# Shaping an antibody Fv against PTS transporter subunit EIIB

The target is the bacterial PTS transporter subunit EIIB: MNNADIAKKILDKVGGKENVFSNVACMTRLRIGIRDDSKVNIDQLKRVAGVLAVVEADTLQVVLGPGKVNKVAEPFAELTGYPLGSADEDDDTISTDIKQANLQELKSMASQNK

The starting Fv, with heavy (HC) and light (LC) chains each numbered sequentially: VH: EVKLQESGPSLVKPSQTLSLTCSVTGDSITYLLLSWIRQFPGNRLEYMGFVAFSGSAEYNPSLKSRISITRDTSKNQYYLDLNSVTTEDTAVYYCANDGGKYWGQGTTVTVSS VL: DIELTQSPATLSVTPGNSVSISCRASQSVQASSGRVFLFWYQQKSHESPRLLIKYPRGPLSGIPSRFSGSGSGTDFTLSINSVETEDLAVYFCQQNFQEPTTFGGGTKLEIK

Modelled complex:
Amino acid sequence: MNNADIAKKILDKVGGKENVFSNVACMTRLRIGIRDDSKVNIDQLKRVAGVLAVVEADTLQVVLGPGKVNKVAEPFAELTGYPLGSADEDDDTISTDIKQANLQELKSMASQNK
Amino acid sequence: EVKLQESGPSLVKPSQTLSLTCSVTGDSITYLLLSWIRQFPGNRLEYMGFVAFSGSAEYNPSLKSRISITRDTSKNQYYLDLNSVTTEDTAVYYCANDGGKYWGQGTTVTVSS
Amino acid sequence: DIELTQSPATLSVTPGNSVSISCRASQSVQASSGRVFLFWYQQKSHESPRLLIKYPRGPLSGIPSRFSGSGSGTDFTLSINSVETEDLAVYFCQQNFQEPTTFGGGTKLEIK
Repeated sequence: MNNADIAKKILDKVGGKENVFSNVACMTRLRIGIRDDSKVNIDQLKRVAGVLAVVEADTLQVVLGPGKVNKVAEPFAELTGYPLGSADEDDDTISTDIKQANLQELKSMASQNK
Repeated sequence: EVKLQESGPSLVKPSQTLSLTCSVTGDSITYLLLSWIRQFPGNRLEYMGFVAFSGSAEYNPSLKSRISITRDTSKNQYYLDLNSVTTEDTAVYYCANDGGKYWGQGTTVTVSS
Repeated sequence: DIELTQSPATLSVTPGNSVSISCRASQSVQASSGRVFLFWYQQKSHESPRLLIKYPRGPLSGIPSRFSGSGSGTDFTLSINSVETEDLAVYFCQQNFQEPTTFGGGTKLEIK
């Protein structure tokens, strides 16, 4: 599967280009700004070839690994129409893990109350 | 924040397997992509490969027939095995988070008879 | 593999002066979008490398503002304005444009 096909599959599993408002590449991860989290199919996104992990934080982070991230991010940004943003916001770190765990717990509690 | 520490033997004989451990502590390691990078005498750096927490691994093609990067999630440990070593594998071996954000302190391995 | 060639191999400077370190790639590490997939690292004696610069040209949080990156296509420069004695180190570039990710051979900065 070529990198453009991987980008298309990622975009489909995150709800299409209308559900995206930004895209940023860093050392190993593609960060995607998502409008409506309910349109993201996390389980299917994890199964896309080349996707090593998915991290839900302030943005949706798709871990692709060194090198490959850039080859996928370029066609992804072409599909969304947003410029591929700077990586200087450090989204290839794990420093957001505590925030992510709290956010996932809050999302789980919200689902139970809905 | 992730903290990384390499360990293993400092001397390995030619033709044997080099086996190293990276012990990981810190916040959540569930999304960790653990890389191995080595530095030869004379400073040259070589990216060796990675393993994701899921067990999925990818390797530098220059090493693909000799290298295995694995993990044990119950111990928060990641492993490098490099088979059939020669003196050219003498280097400082680093584990690193996500290809280079955080690095361990490195462990020196000499391959010598 | 994309080969990165750094020059000079060794650079000697008096504190307060500025220096530039070159990294030249064997093929472009800049995408058609204009995005550059290059990093710079600092490695002090007996330490592991430390990430300094992600393009586009800004230092990471906690890195002194005297460090900056510039360049495009195949030619990149790390600049250090008003070098301080603590800047004694080997500096490496890294491309992340194409698998496998590769490093330059390093430039040793010595302080006179």

All structures and outcomes here are computed predictions, and none has been confirmed by experiment.

## The light-chain loops and HC position 32

What happens when LC Phe37 to Ile, in CDR-L1, is paired with LC Phe97 to Pro, in CDR-L3?

Prediction: Modelled affinity is far lower, so the starting design remains the incumbent, the best so far. The rings rest against target Asn70 and Lys71, respectively, and the variant cannot be placed reliably. Lost aromatic surface or proline's backbone constraint could be responsible, but neither mutation is tested alone.

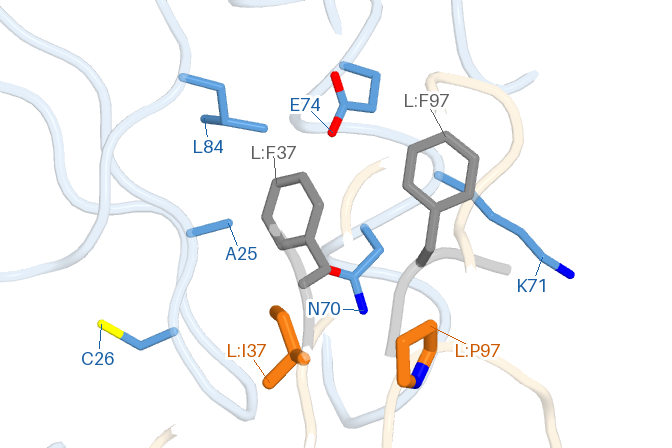
LC Phe37 to Ile and LC Phe97 to Pro near target Asn70, Lys71 and Glu74, with old side chains gray, new ones orange and target residues blue. Only one of the repeated predictions is pictured each time, with dashes for its possible hydrogen bonds; the text goes by what most predictions agree on, which may be fewer bonds.

How does LC Ser33 to Tyr fare in CDR-L1?

Prediction: It is expected to diminish binding, and serine stays. Its small hydroxyl hydrogen-bonds to target Glu74, whereas the variant has no dependable pose. Tyrosine may hold its hydroxyl too far out to substitute.

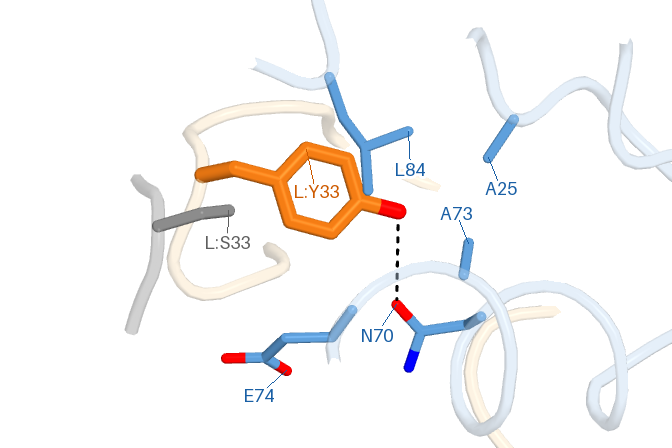
LC Ser33 to Tyr near target Asn70, Glu74 and Leu84.

What about HC Leu32 to Tyr, in CDR-H1, together with LC Phe37 to Tyr?

Prediction: Computed affinity is higher, and both mutations enter the incumbent. HC position 32 trades packing against target Ile94 for a glancing contact with target Arg29. LC Tyr37 keeps its ring against target Asn70 and adds packing and a hydrogen bond to Glu74. Nearby, LC Arg35 switches its hydrogen bonding from the backbone of target Ala25 and Gly85 to that of Leu84. The bond to Glu74 is a plausible source of the gain, but the credit belongs to the pair.

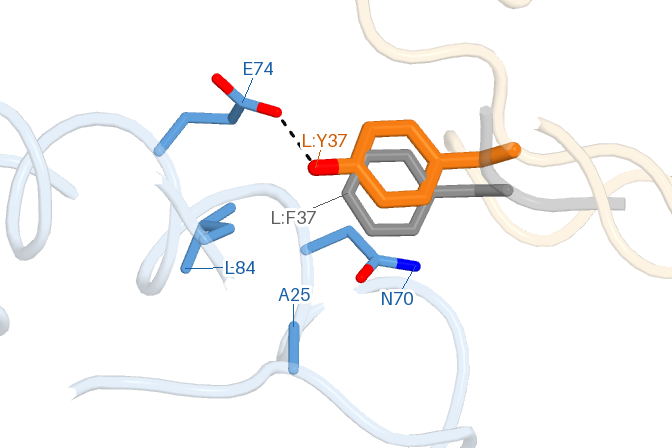
LC Phe37 to Tyr beside target Asn70 and Glu74.

What does LC Ser33 to Val do?

Prediction: Expected affinity is much lower, and the incumbent holds. Valine only grazes target Glu74 and has no hydroxyl to offer it, while LC Phe97 loses its contact with target Lys71. A nonpolar branch probably makes a poor neighbour for the carboxylate.

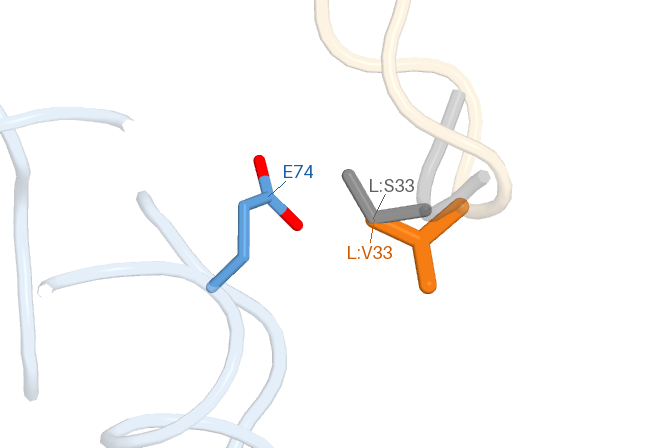
LC Ser33 to Val beside target Glu74, with the old binder laid onto the new pose.

## CDR-H1 and target Val63

What follows from HC Leu33 to Arg?

Prediction: This step is predicted to diminish binding sharply and is not kept. Leucine lies against target Thr28 and Val63, and with arginine no trustworthy arrangement emerges. A long, charged side chain likely fits this largely nonpolar spot badly.

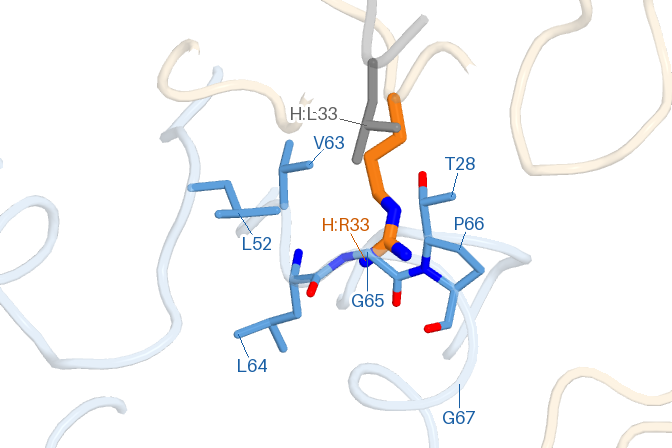
HC Leu33 to Arg near target Thr28, Leu52 and Val63, with the variant laid onto the earlier pose.

And HC Leu33 to Phe?

Prediction: Modelled affinity is lower, so leucine remains. The ring still meets target Val63 but contacts Arg29 in place of Thr28. The binder shifts, gaining CDR-H2 contacts with target Leu52 and losing that of LC Glu99 with target Gly67. Both replacements suggest that size matters here, along with hydrophobicity.

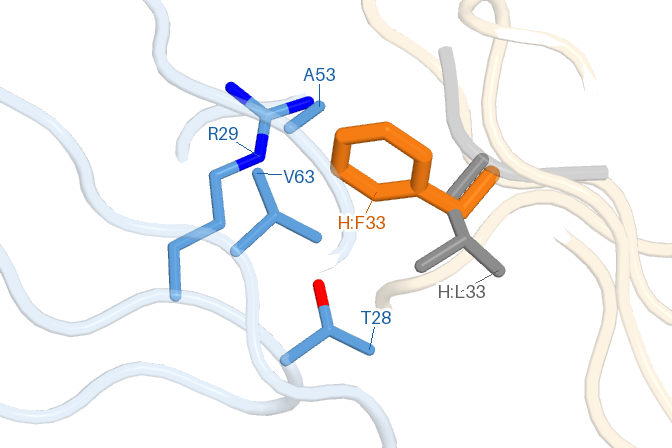
HC Leu33 to Phe near target Thr28, Arg29 and Val63, with the old binder laid onto the new pose.

## CDR-L1 and target Glu74

What if LC Ser33 to Asp accompanies the reversion LC Tyr37 to Phe?

Prediction: Computed affinity is far lower, and neither mutation survives. Both remove hydroxyls that bond to target Glu74, and the variant's placement is uncertain. Aspartate may also repel the glutamate, though this step cannot separate the effects.

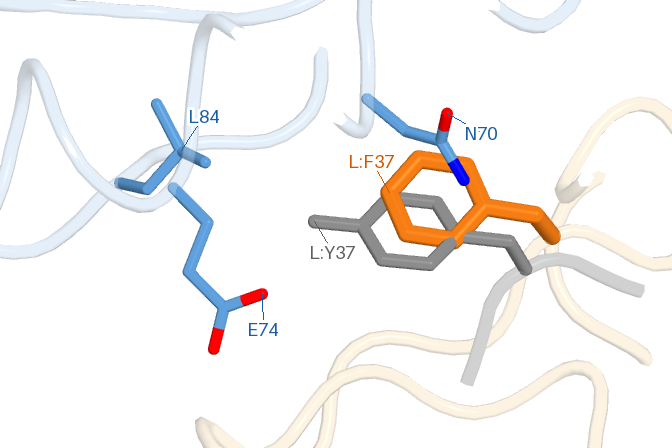
LC Tyr37 to Phe near target Asn70, Glu74 and Leu84.

How does LC Ser33 to Tyr behave now that HC Tyr32 and LC Tyr37 are present?

Prediction: Again it is expected to diminish binding, and serine stays. In a shifted pose, tyrosine hydrogen-bonds to target Asn70 and leans on Glu74 and Leu84, while LC Ser32 picks up a bond to Glu74. The heavy chain gains contacts with target Leu52 and Thr93 but loses others with Thr28, Gly65 and Pro66. Accommodating the ring seems to cost more than it returns.

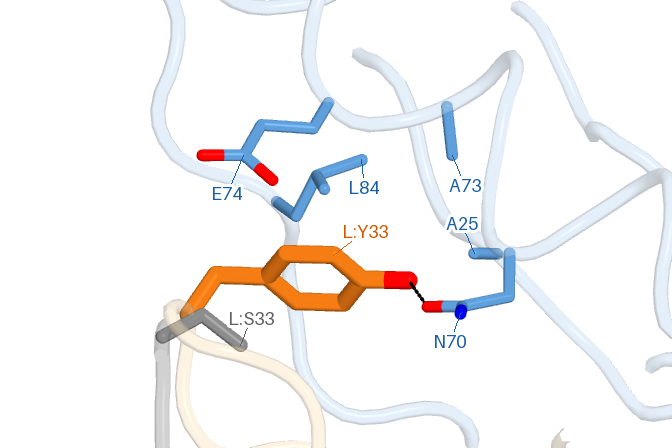
LC Ser33 to Tyr near target Asn70, Glu74 and Leu84, with the old binder laid onto the new pose.

## The CDR3 loops

Does HC Tyr102 to Ala, in CDR-H3, make a difference?

Prediction: Modelled affinity is essentially unchanged, and the incumbent stands. Neither side chain keeps a consistent contact with the target, which probably explains the indifference.

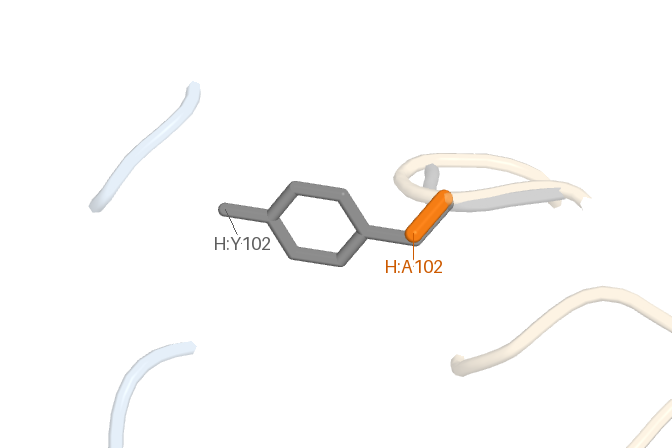
HC Tyr102 to Ala, with the old binder laid onto the new pose and no target residue close enough to draw.

What comes of LC Phe97 to Trp?

Prediction: The mutation is predicted to boost binding and joins the incumbent. Phenylalanine rests on target Lys71 alone, while tryptophan spans Asn70, Lys71 and Glu74. Its broader ring plausibly covers more of this helix face.

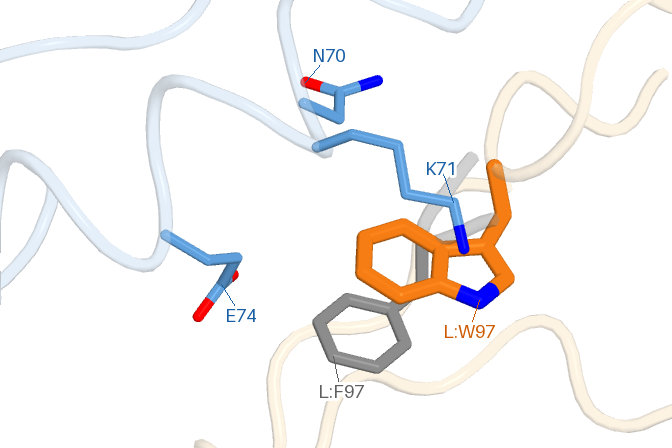
LC Phe97 to Trp beside target Asn70, Lys71 and Glu74.

Next door, what is the effect of LC Gln98 to Asp?

Prediction: Expected affinity stays about level, and glutamine is retained. A faint contact with target Lys71 becomes a salt bridge. The cost of pulling water off both charges may cancel their attraction.

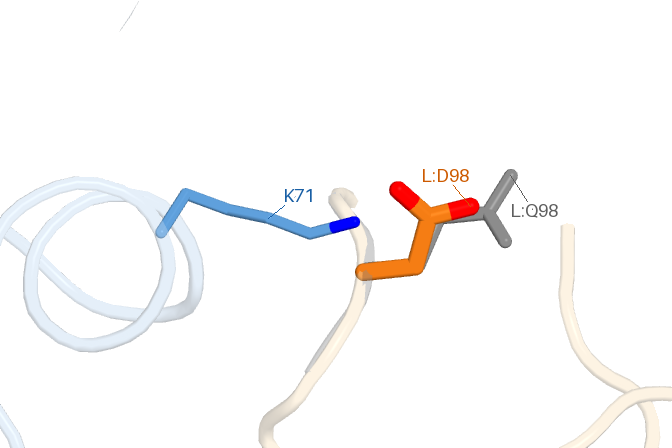
LC Gln98 to Asp beside target Lys71, with the old binder laid onto the new pose.

How does the design respond to HC Asp98 to Gly, in CDR-H3?

Prediction: Computed affinity is much lower, so aspartate stays. It forms a salt bridge with target Arg29 and both touches and hydrogen-bonds to Thr28, whereas the glycine variant finds no convincing fit. Losing this polar anchor is the likely cause, perhaps compounded by a looser loop.

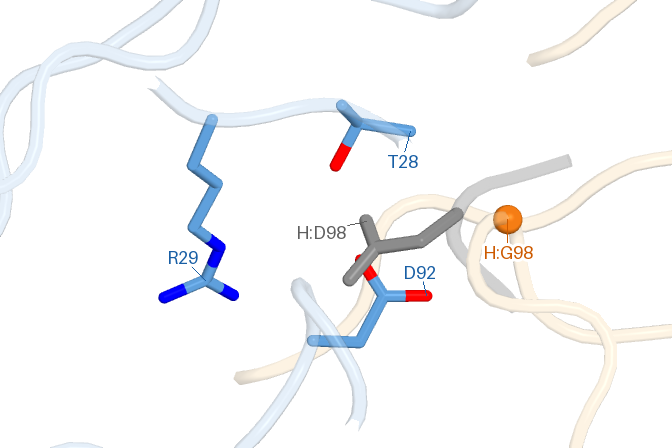
HC Asp98 to Gly near target Thr28, Arg29 and Asp92.

## CDR-L1 and CDR-H2

Where does LC Arg35 to Tyr, in CDR-L1, lead?

Prediction: Modelled affinity hardly moves, and the mutation is set aside. Arginine lies against target Leu84 and bonds to its backbone, while tyrosine merely brushes Glu74 and Gly85. The arginine's contacts apparently bring little net benefit.

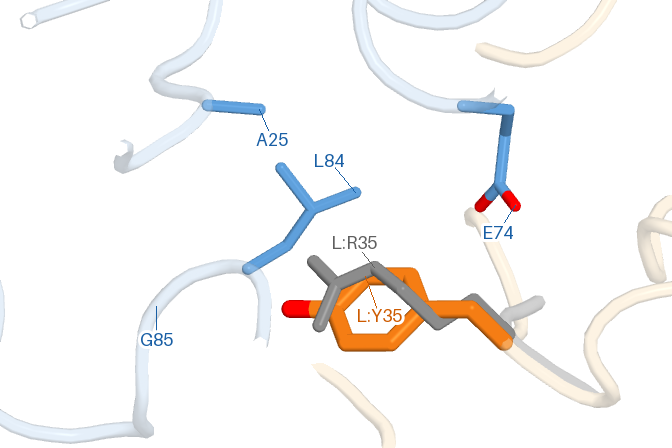
LC Arg35 to Tyr near target Glu74, Leu84 and Gly85.

What about HC Ser56 to Val, in CDR-H2?

Prediction: Binding is expected to be about the same, leaving the incumbent in place. Valine turns a marginal contact with target Leu52 into proper packing. The pairing is chemically sensible, and the contacts do not explain why it earns nothing.

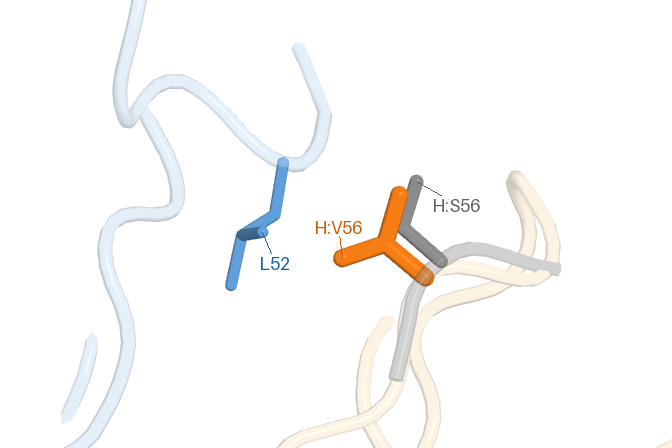
HC Ser56 to Val beside target Leu52.

Back in CDR-L1, how does LC Arg35 to Asn fare?

Prediction: This mutation is predicted to boost binding and is carried forward. Asparagine gives up target Leu84 and hydrogen-bonds to Glu74, while LC Asn96 gains packing against target Met27. Since tyrosine also removes the arginine without benefit, the gain more likely comes from a short donor well placed for the carboxylate.

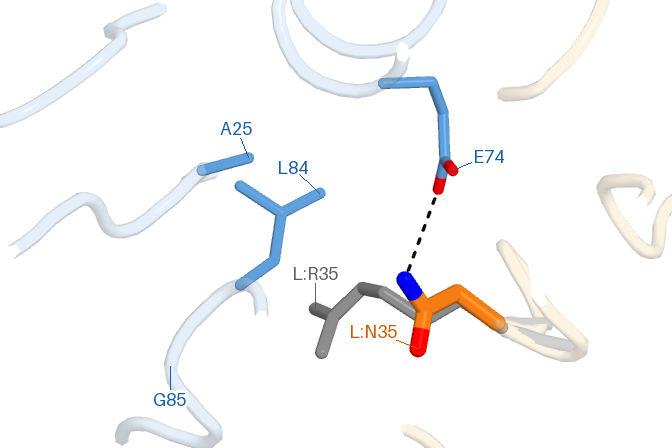
LC Arg35 to Asn near target Glu74, Leu84 and Gly85.

What does LC Ser32 to Gly do in the same loop?

Prediction: Computed affinity is little changed, and serine remains. Neither residue engages the target steadily. The pose shifts and framework residue LC Lys54 loses its bond to the backbone of target Ala25, with no evident net cost.

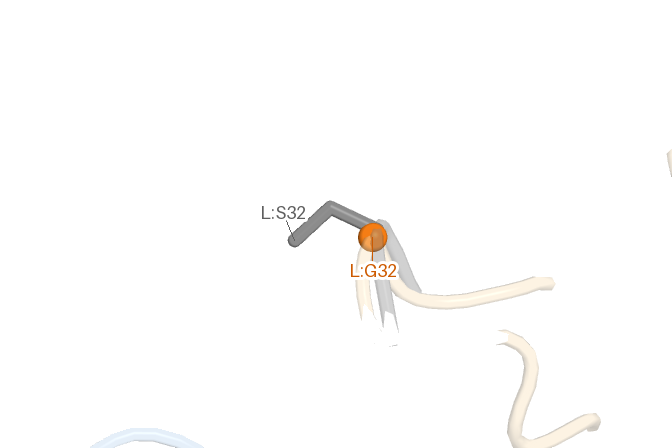
LC Ser32 to Gly, with the old binder laid onto the new pose and no target residue close enough to draw.

## The whole interface

The best design carries HC Leu32 to Tyr, LC Arg35 to Asn, LC Phe37 to Tyr and LC Phe97 to Trp. Its predicted affinity is far higher than the starting design's, and its interface is modelled with confidence.

Its sequence is: VH: EVKLQESGPSLVKPSQTLSLTCSVTGDSITYYLLSWIRQFPGNRLEYMGFVAFSGSAEYNPSLKSRISITRDTSKNQYYLDLNSVTTEDTAVYYCANDGGKYWGQGTTVTVSS VL: DIELTQSPATLSVTPGNSVSISCRASQSVQASSGNVYLFWYQQKSHESPRLLIKYPRGPLSGIPSRFSGSGSGTDFTLSINSVETEDLAVYFCQQNWQEPTTFGGGTKLEIK

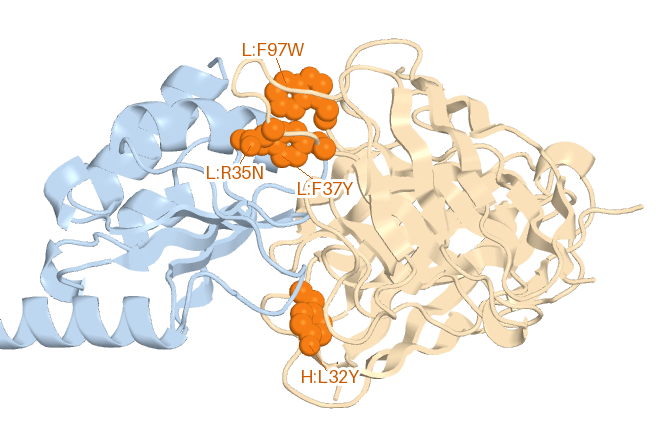
The final complex, with the target pale blue, the binder pale orange and side chains that differ from the start as orange spheres.

The predictions favor neutral hydrogen-bond donors around target Glu74, supplied by LC Ser33, Asn35 and Tyr37, and a broad aromatic at LC position 97 across the same helix. On the heavy chain, they favor leucine at position 33 against target Val63 and aspartate at position 98 opposite target Arg29. Other contacts persist but go untested, including HC Phe50 on target Leu52 and Pro66, and LC Phe39 and Asn96 on target Met27.

Added contacts from LC position 98 or HC position 56 bring no clear predicted gain. The changes to avoid are a bulky or nonpolar residue at LC position 33, a larger or charged one at HC position 33, and removal of the HC Asp98 side chain. The predictions also disfavor giving up the rings at LC positions 37 and 97 together, or the hydroxyls at LC positions 33 and 37 together.